# Reworking a nanobody against ribosomal protein uL22, step by step

The target is the bacterial large ribosomal subunit protein uL22.

Target sequence: MQVQAVTKYTGISAQKARLVVDEVRGKRAQDALVQLQFMPQAAAKVVAKTIKSALANATENYGLEAEDMYIAKIVADEAPRRRWRRFGARGRFKPWIRRSSHITVVLEERVAGES

Starting nanobody sequence: QVQLVESGGGLVQAGGSLRLSCAASGRTSGIFAMGWFRQAPGKERESVAAIDWRDGDTHYADSVKGRFTISRDNSKNTVYLQMNSLKPEDTAVYYCAAAGGLSGSYFNYYEYWGQGTQVTVSS

Predicted starting complex, target first:
């Protein structure tokens, strides 16, 4: 059983978000939350929020046990970018003002004795 | 419900050591981590150290790495914070906390809190 959560438009570039995402991929969700608490990167708060939302979905909507949930997939994708081409009277070009990302967490239930 | 009881705080000279204890009682089966937070006057509460309940992995704030050690008693729901090489900037109220709930804001999974114990480090 897999359960998903997405945080869109995090205000953090996909490249920066991936540094945090890669550190927690595959971990038990509860263990990842504790690890993220001590990570200094800004994305750590957003990743933790997304994992917490996925855990809430698992427990509230499907009756799953939070302690059995593992991070099956976690990715940071580039959000659509705003491109401002301001060729005003002076012909100046400034293509980018902000980069952002979407963070997707997929949890799956893993119970003892699944073999 | 989980109840947390801290002990071991006090006054110590810079360079000294203290050991804090926190005993958890009640319905502890849902706890997935325990840790220590601290709050100095006029500052926000900050994370100090935590220990994962299942795997026993430890985590530390950069400001205390190498000086503080978190551990737990395998036979009891008690965690310890050994604080060595104490500095005046370590002066704060130290709170034990347990993570067992997922309600609230995204860093608010520490649902249970002790009353706090004062640690004062004189120069």
């Amino acid at each position: 059983m897999q359960v998903q959560a997405v945080t869109k438009y995090t205000g953090i570039s996909a490249q920066k978000a991936r540094l945090v995402v890669d550190e927690v991929r595959g971990k038990r969700a509860q263990d990842a939350l504790v690890q993220l608490q001590f990570m200094p990167q800004a994305a750590a708060k957003v990743v933790a929020k997304t994992i917490k939302s996925a855990l809430a979905n698992a427990t509230e909507n499907y009756g799953l046990e939070a302690e059995d949930m593992y991070i099956a997939k976690i990715v940071a994708d580039e959000a659509p970018r705003r491109r401002w081409r301001r060729f005003g009277a002076r012909g100046r070009f400034k293509p980018w003002i902000r980069r952002s990302s979407h963070i997707t967490v997929v949890l799956e239930e893993r119970v003892a004795g699944e073999s | 419900q989980v109840q947390l009881v801290e002990s071991g705080g006090g006054l110590v000279q810079a360079g000294g050591s203290l050991r804090l204890s926190c005993a958890a009682s009640g319905r502890t089966s849902g706890i997935f981590a325990m840790g220590w937070f601290r709050q100095a006057p006029g500052k926000e509460r900050e994370s100090v150290a935590a220990i994962d309940w299942r795997d026993g992995d430890t985590h530390y704030a950069d400001s205390v790495k190498g000086r503080f050690t978190i551990s737990r008693d395998n036979s009891k729901n008690t965690v310890y914070l050994q604080m060595n090489s104490l500095k005046p900037e370590d002066t704060a109220v130290y709170y034990c906390a347990a993570a067992g709930g997922l309600s609230g804001s995204y860093f608010n999974y520490y649902e249970y809190w002790g009353q706090g114990t004062q640690v004062t480090v004189s120069s």

Structures and outcomes here are all computed predictions; none comes from a binding experiment. Residues are numbered sequentially along each chain, not by an antibody scheme.

## 1. Phe32Gln

The first replacement is Phe32Gln, made in the starting nanobody, which serves as the first parent. With it, the binder is predicted to hold the target far more loosely. Phe32 sits in CDR1, and in the parent its ring lies against the target's Gln30, Leu33 and Val34. With glutamine there, the model finds no reliable placement for the binder, so no new contacts can be read. A likely reason is that a polar side chain is a poor substitute for an aromatic ring beside leucine and valine. The parent stays as it was.

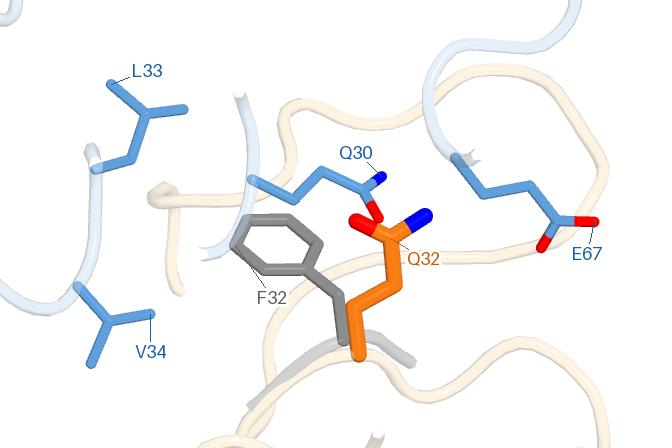
Phe32Gln laid onto the parent's pose, with the old side chain in gray, the new one in orange and target residues Gln30, Leu33, Val34 and Glu67 in blue. Only one of the repeated predictions is pictured each time, with dashes for its possible hydrogen bonds; the text counts only contacts that most of the models share.

## 2. Asp52Tyr

What is modelled in this step is Asp52Tyr, in CDR2, and it appears to enhance binding to the target. In the parent, Asp52 touches the target's Val34 but sits near Asp31, another negative charge. Tyr52 instead packs against target residues Arg28, Gln30 and Asp31 and hydrogen-bonds to Gln30. Nearby, the binder's Arg54 trades a hydrogen bond to Tyr70 for salt bridges with Glu67 and Asp68, while Asp55 moves away from Asp31 and pairs with Arg28. Removing a like-charge clash and adding an aromatic surface probably both help. This design becomes the parent.

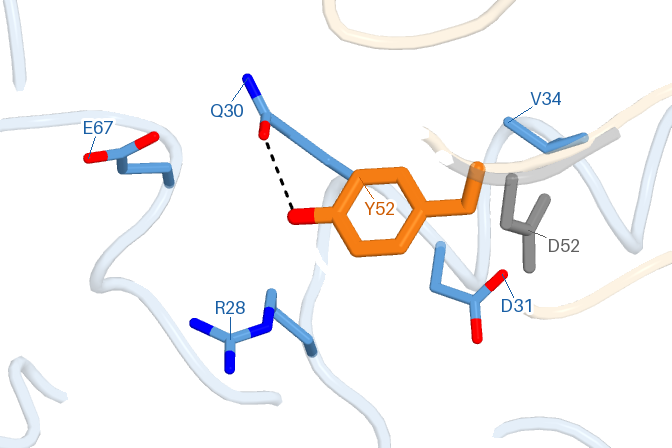
Asp52Tyr, shown with target residues Arg28, Gln30, Asp31, Val34 and Glu67.

## 3. Tyr110Trp

Tyr110Trp, near the end of CDR3, is predicted to be strongly affinity-lowering. Tyr110 packs against the target's Gln37 and hydrogen-bonds to it. In the model, Trp110 keeps only a marginal contact with Gln37, and the hydrogen bond is gone. The bulkier ring seems not to be accommodated in this particular binding pose. The parent is unchanged.

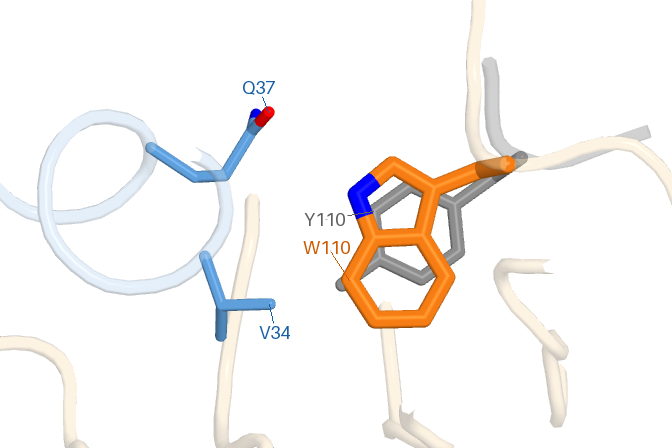
Tyr110Trp, shown with target residues Val34 and Gln37.

## 4. Phe32Ser + Leu102Val + Gly104Asn

This step combines Phe32Ser in CDR1 with Leu102Val and Gly104Asn in CDR3, and the triple variant is predicted to bind far more loosely. In the parent, Phe32 covers the target's Gln30 and Val34, Leu102 packs on Leu55, and the backbones of Leu102 and Gly104 each hydrogen-bond to Lys52. For the variant, the model does not settle on a trustworthy pose. Serine gives up the aromatic surface at position 32, which may contribute, but the three effects cannot be separated. The parent remains in place.

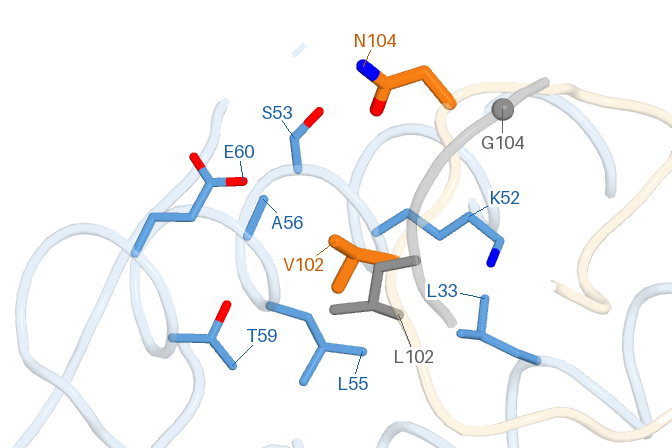
Leu102Val and Gly104Asn, shown with target residues Leu33, Lys52, Ser53, Leu55, Ala56, Thr59 and Glu60.

## 5. Gly104Tyr

What is modelled here is Gly104Tyr alone, and it appears to impair binding severely. Gly104 has no side chain, and its contribution in the parent is a backbone hydrogen bond to the target's Lys52. Once tyrosine is introduced, the predicted placement becomes too uncertain to interpret. A large side chain may simply lack room where the loop previously had none. The parent carries on.

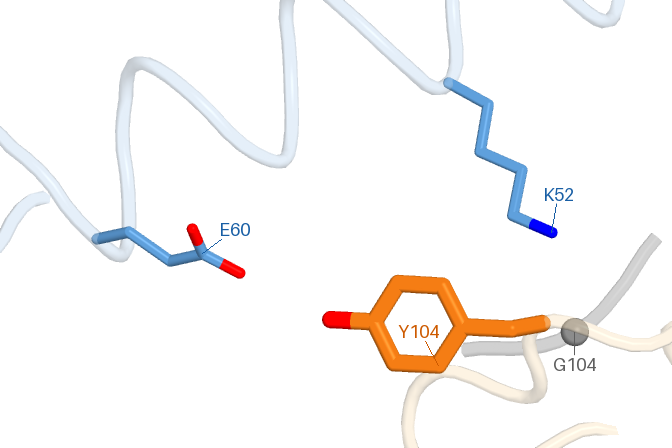
Gly104Tyr laid onto the parent's pose, with target residues Lys52 and Glu60.

## 6. Tyr110Val

Tyr110Val returns to the CDR3 position that meets Gln37, and it is predicted to be strongly affinity-lowering. Valine has neither the ring that packs on the target's Gln37 nor a polar group to hydrogen-bond with it. The model offers no dependable pose for the variant, so the loss of those interactions is the natural inference rather than something seen directly. The parent is kept.

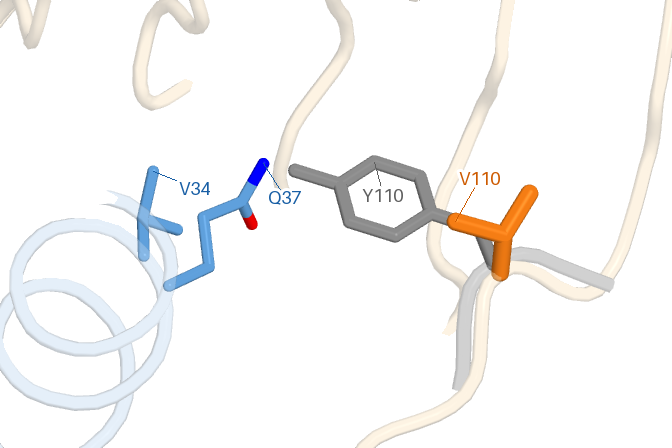
Tyr110Val laid onto the parent's pose, with target residues Val34 and Gln37.

## 7. Asp55Ser

With Asp55Ser in CDR2, the binder is predicted to hold the target far more loosely. In the parent, Asp55 forms a salt bridge with the target's Arg28. Serine is polar but uncharged, so it cannot replace that pairing, which probably accounts for at least part of the damage. The variant's own contacts cannot be judged, because its docking is not predicted with confidence. The parent stands.

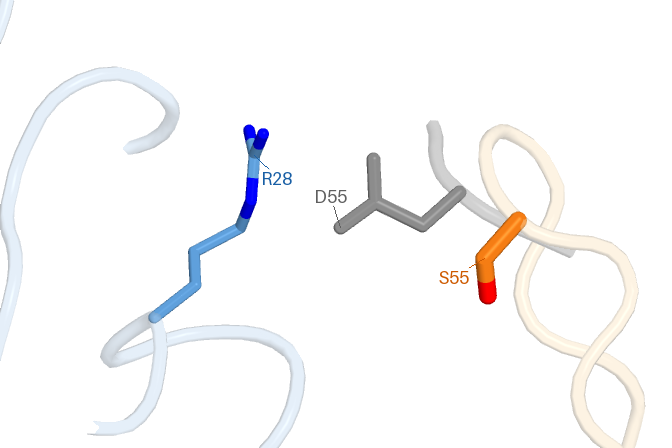
Asp55Ser, shown with target residue Arg28.

## 8. Arg54Asn + Leu102Ile + Tyr110Gln

What is modelled now is Arg54Asn in CDR2 together with Leu102Ile and Tyr110Gln in CDR3, and the set appears to impair binding severely. Arg54 lies over the target's Arg28, an awkward pairing of like charges, but also forms salt bridges with Glu67 and Asp68. Leu102 packs on Leu55 and its backbone bonds to Lys52; Tyr110 engages Gln37. No credible pose emerges for the variant. Asparagine cannot form salt bridges and glutamine has no ring, yet nothing here shows which replacement matters most. The parent is retained.

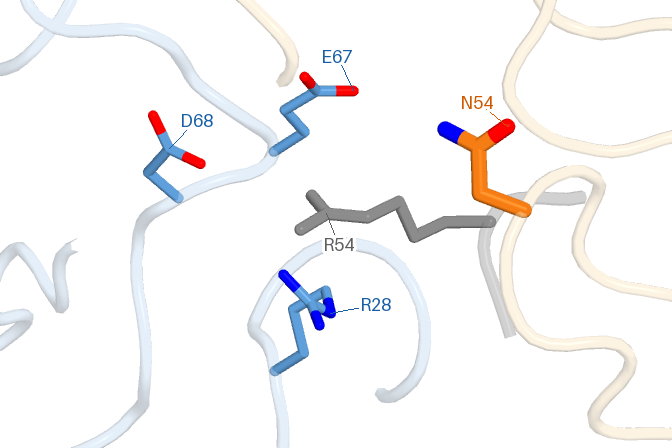
Arg54Asn laid onto the parent's pose, with target residues Arg28, Glu67 and Asp68.

## 9. Arg54Lys + Ser103Thr + Tyr106Phe

The combination of Arg54Lys with Ser103Thr and Tyr106Phe, the latter two in CDR3, is predicted to be affinity-lowering. Lys54 still lies against the target's Arg28 but loses the salt bridges to Glu67 and Asp68, even though its charge is the same. Thr103 no longer makes the backbone hydrogen bond to Lys52 that Ser103 made, and the one from Leu102 also disappears. Residue 106 shifts from packing on Lys45 and Ala48 to a faint contact with Lys52 and Ser53. Fewer polar anchors plausibly explain the decline, without singling out one replacement. The parent holds.

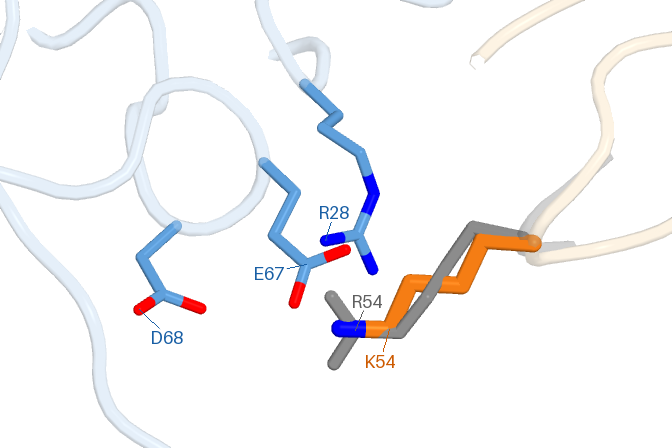
Arg54Lys, shown with target residues Arg28, Glu67 and Asp68.

## 10. Leu102Glu

With Leu102Glu in CDR3, the binder is predicted to grip the target far more loosely. Leu102 packs against the target's Leu55, and its backbone hydrogen-bonds to Lys52. Glutamate puts a negative charge where a greasy side chain met another, and that mismatch is the likeliest problem. The model gives no firm placement from which to check it. The parent is still the design from step 2.

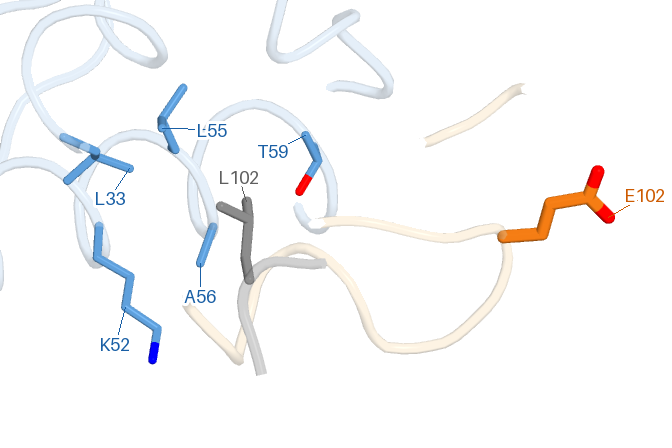
Leu102Glu laid onto the parent's pose, with target residues Leu33, Lys52, Leu55, Ala56 and Thr59.

## 11. Tyr52Arg

What is modelled in this step is Tyr52Arg, in CDR2, and it appears to impair binding to the target. Arg52 packs on the target's Asp31 and forms a salt bridge with it, but the tyrosine's contacts with Arg28 and Gln30 are lost. So are the salt bridges from the binder's Arg54 to Glu67 and Asp68, and from Asp55 to Arg28. New hydrogen bonds, from Ser47 to Gln37 and from the Asn108 backbone to Lys52, do not seem to compensate. One well-matched charge pair is apparently not enough. The parent keeps Tyr52.

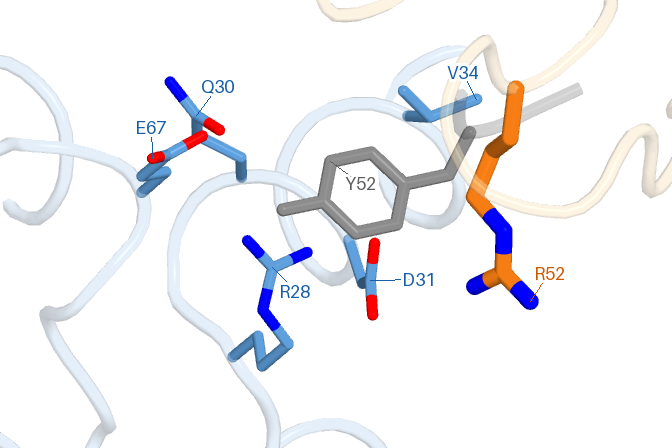
Tyr52Arg, shown with target residues Arg28, Gln30, Asp31, Val34 and Glu67.

## 12. Arg54Glu + Tyr106Ser + Phe107Ile

The triple variant Arg54Glu + Tyr106Ser + Phe107Ile is predicted to be strongly affinity-lowering. In the parent, Arg54 pairs with the target's Glu67 and Asp68, Tyr106 packs on Lys45 and Ala48, and Phe107 packs on Gln37 and Lys45. Glutamate would bring a negative charge towards two others, a plausible source of repulsion, while the CDR3 changes remove two aromatic rings. The model cannot place the variant securely, and the contributions remain entangled. The parent is not replaced.

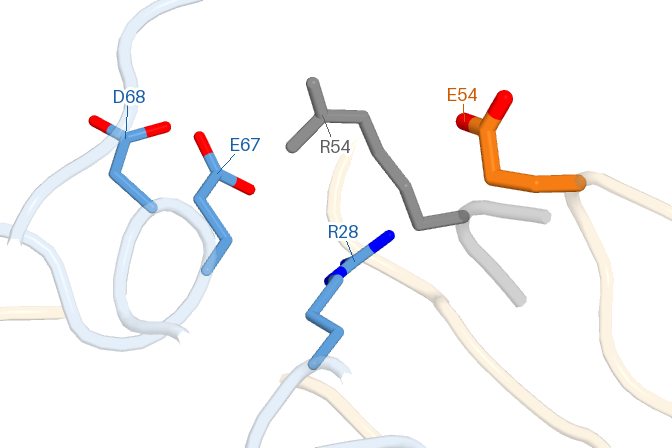
Arg54Glu, shown with target residues Arg28, Glu67 and Asp68.

## 13. Tyr52Ile + Gly104Tyr + Tyr110Trp

With Tyr52Ile, Gly104Tyr and Tyr110Trp made together, the binder is predicted to bind the target more tightly. The whole pose shifts. Ile52 packs on the target's Asp31 and Val34, Tyr104 reaches Glu60, and Trp110 now both packs on Gln37 and hydrogen-bonds to it. Ser47 gains a hydrogen bond to Gln37. Arg54 exchanges its salt bridges for a hydrogen bond to Tyr70, and Asp55 leaves Arg28 to sit near Asp31. Tyr104 and Trp110 each failed alone in the earlier pose, so the new arrangement probably matters, though no single replacement can take the credit. This design becomes the parent.

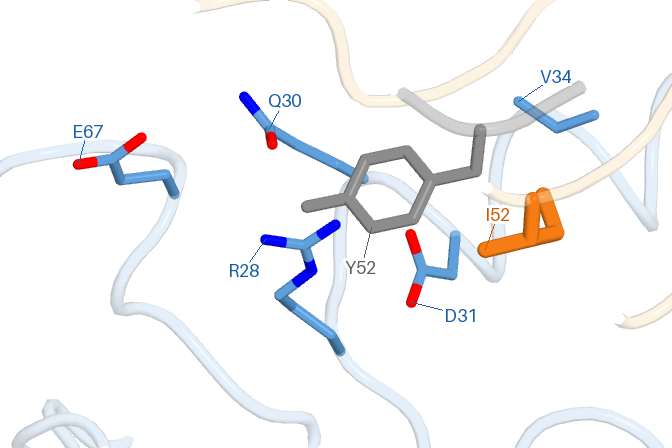
Tyr52Ile, shown with target residues Arg28, Gln30, Asp31, Val34 and Glu67.

## 14. Tyr104Pro

What is modelled next is Tyr104Pro, in CDR3, and it appears to leave binding about the same. Tyr104 packs on the target's Glu60, whereas Pro104 makes no lasting contact. That contact therefore seems to contribute little in this parent, which is carried forward with Tyr104 intact.

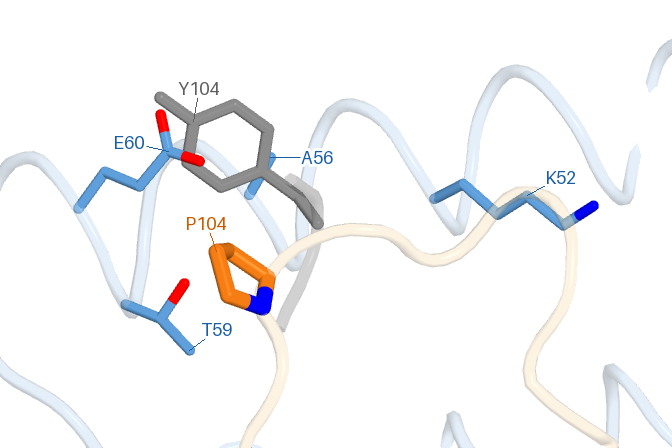
Tyr104Pro, shown with target residues Lys52, Ala56, Thr59 and Glu60.

## 15. Phe107Arg

Phe107Arg, also in CDR3, is predicted to be roughly affinity-preserving. Phe107 packs on the target's Lys52; Arg107 only grazes it, as might be expected when two positive charges meet. Meanwhile the binder's Tyr104 picks up packing on Ala66, which may offset the loss. The parent keeps Phe107.

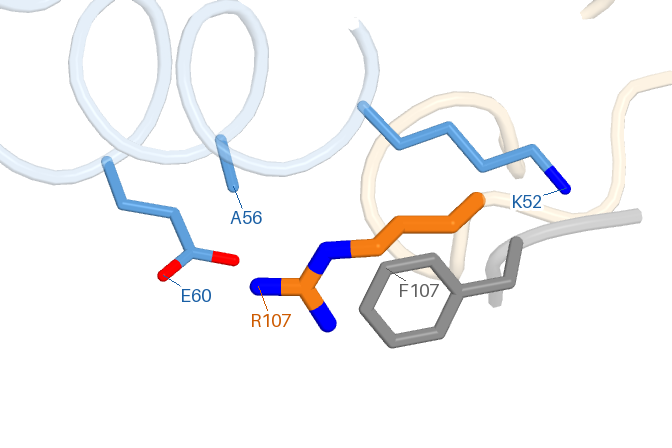
Phe107Arg, shown with target residues Lys52, Ala56 and Glu60.

## 16. His59Thr

With His59Thr, at the edge of CDR2, the binder is predicted to hold the target far more loosely. Thr59 still packs on the target's Gln35 and Phe38, as His59 did, and Trp110 even gains contact with Phe38. The losses lie elsewhere: Ser47 no longer hydrogen-bonds to Gln37, and the Tyr109 side chain drops its hydrogen bonds to Gln37 and to the backbone of Leu33. The smaller, non-aromatic threonine may support this region less well, but the contacts do not show how. The parent is unchanged.

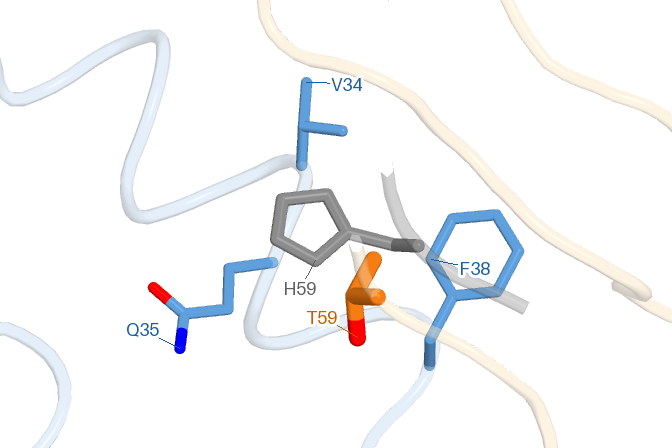
His59Thr, shown with target residues Val34, Gln35 and Phe38.

## 17. Gly100Gln

What is modelled last is Gly100Gln, early in CDR3, and it appears to enhance binding to the target. Neither Gly100 nor Gln100 touches the target steadily. The visible change is at the binder's Tyr104, which gains a hydrogen bond to Gln30 and packing on Leu33 and Lys52. The benefit is thus probably indirect, perhaps through the loop's shape, though the contacts do not reveal the mechanism. This design becomes the parent.

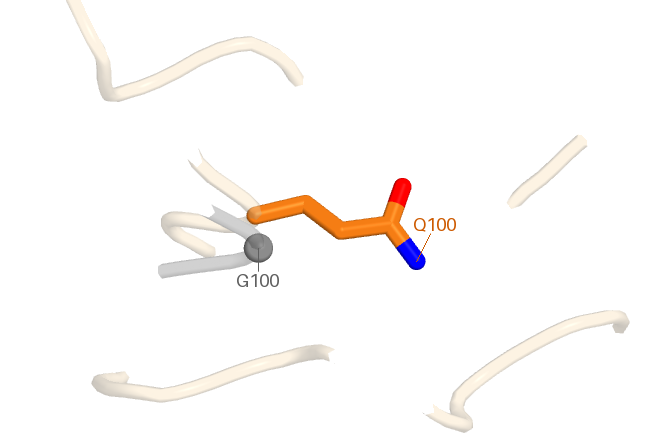
Gly100Gln, with no target residue close enough to be drawn.

## The final design

The overall best is the design from step 17, predicted to bind far better than the starting nanobody. It carries Asp52Ile, Gly100Gln, Gly104Tyr and Tyr110Trp relative to the start.

Final nanobody sequence: QVQLVESGGGLVQAGGSLRLSCAASGRTSGIFAMGWFRQAPGKERESVAAIIWRDGDTHYADSVKGRFTISRDNSKNTVYLQMNSLKPEDTAVYYCAAAQGLSYSYFNYWEYWGQGTQVTVSS

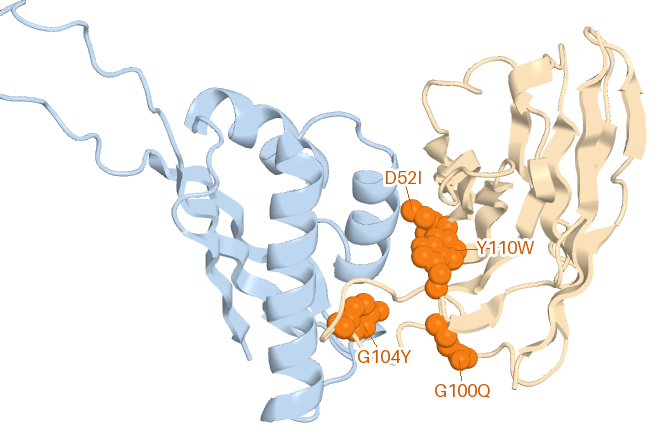
The whole final complex, with the target in pale blue, the binder in pale orange and the side chains that differ from the start as orange spheres.

## What this target wants from a binder

The predictions favor an aromatic side chain at position 32, against the target's Gln30 and Val34. Glutamine fails there alone, and serine fails in company. Position 52, beside Asp31 and Val34, favors an uncharged side chain with some bulk: tyrosine improves on aspartate, arginine falls short of tyrosine, and isoleucine works as part of a successful combination.

Arginine is the safest choice at 54, where it can reach acidic residues on the target, although every alternative was tried alongside other changes. Asp55 and His59 look worth keeping, each on the evidence of one replacement. Leu102 should not become charged; its milder replacements were never tested alone.

Position 110 favors an aromatic ring against Gln37, but tryptophan suits only the later pose. Tyrosine at 104 likewise depends on its surroundings: harmful alone at first, dispensable after the pose shifts, and most richly engaged once Gln100 is present. Position 107 tolerates arginine in the later pose. Ser47, Ala50 and Tyr109 also contribute contacts in the final model, but were never varied.

The main things to avoid are polar replacements for the aromatic residue at 32, negative charge near Asp31 at position 52, and judging a CDR3 replacement without regard to the pose around it.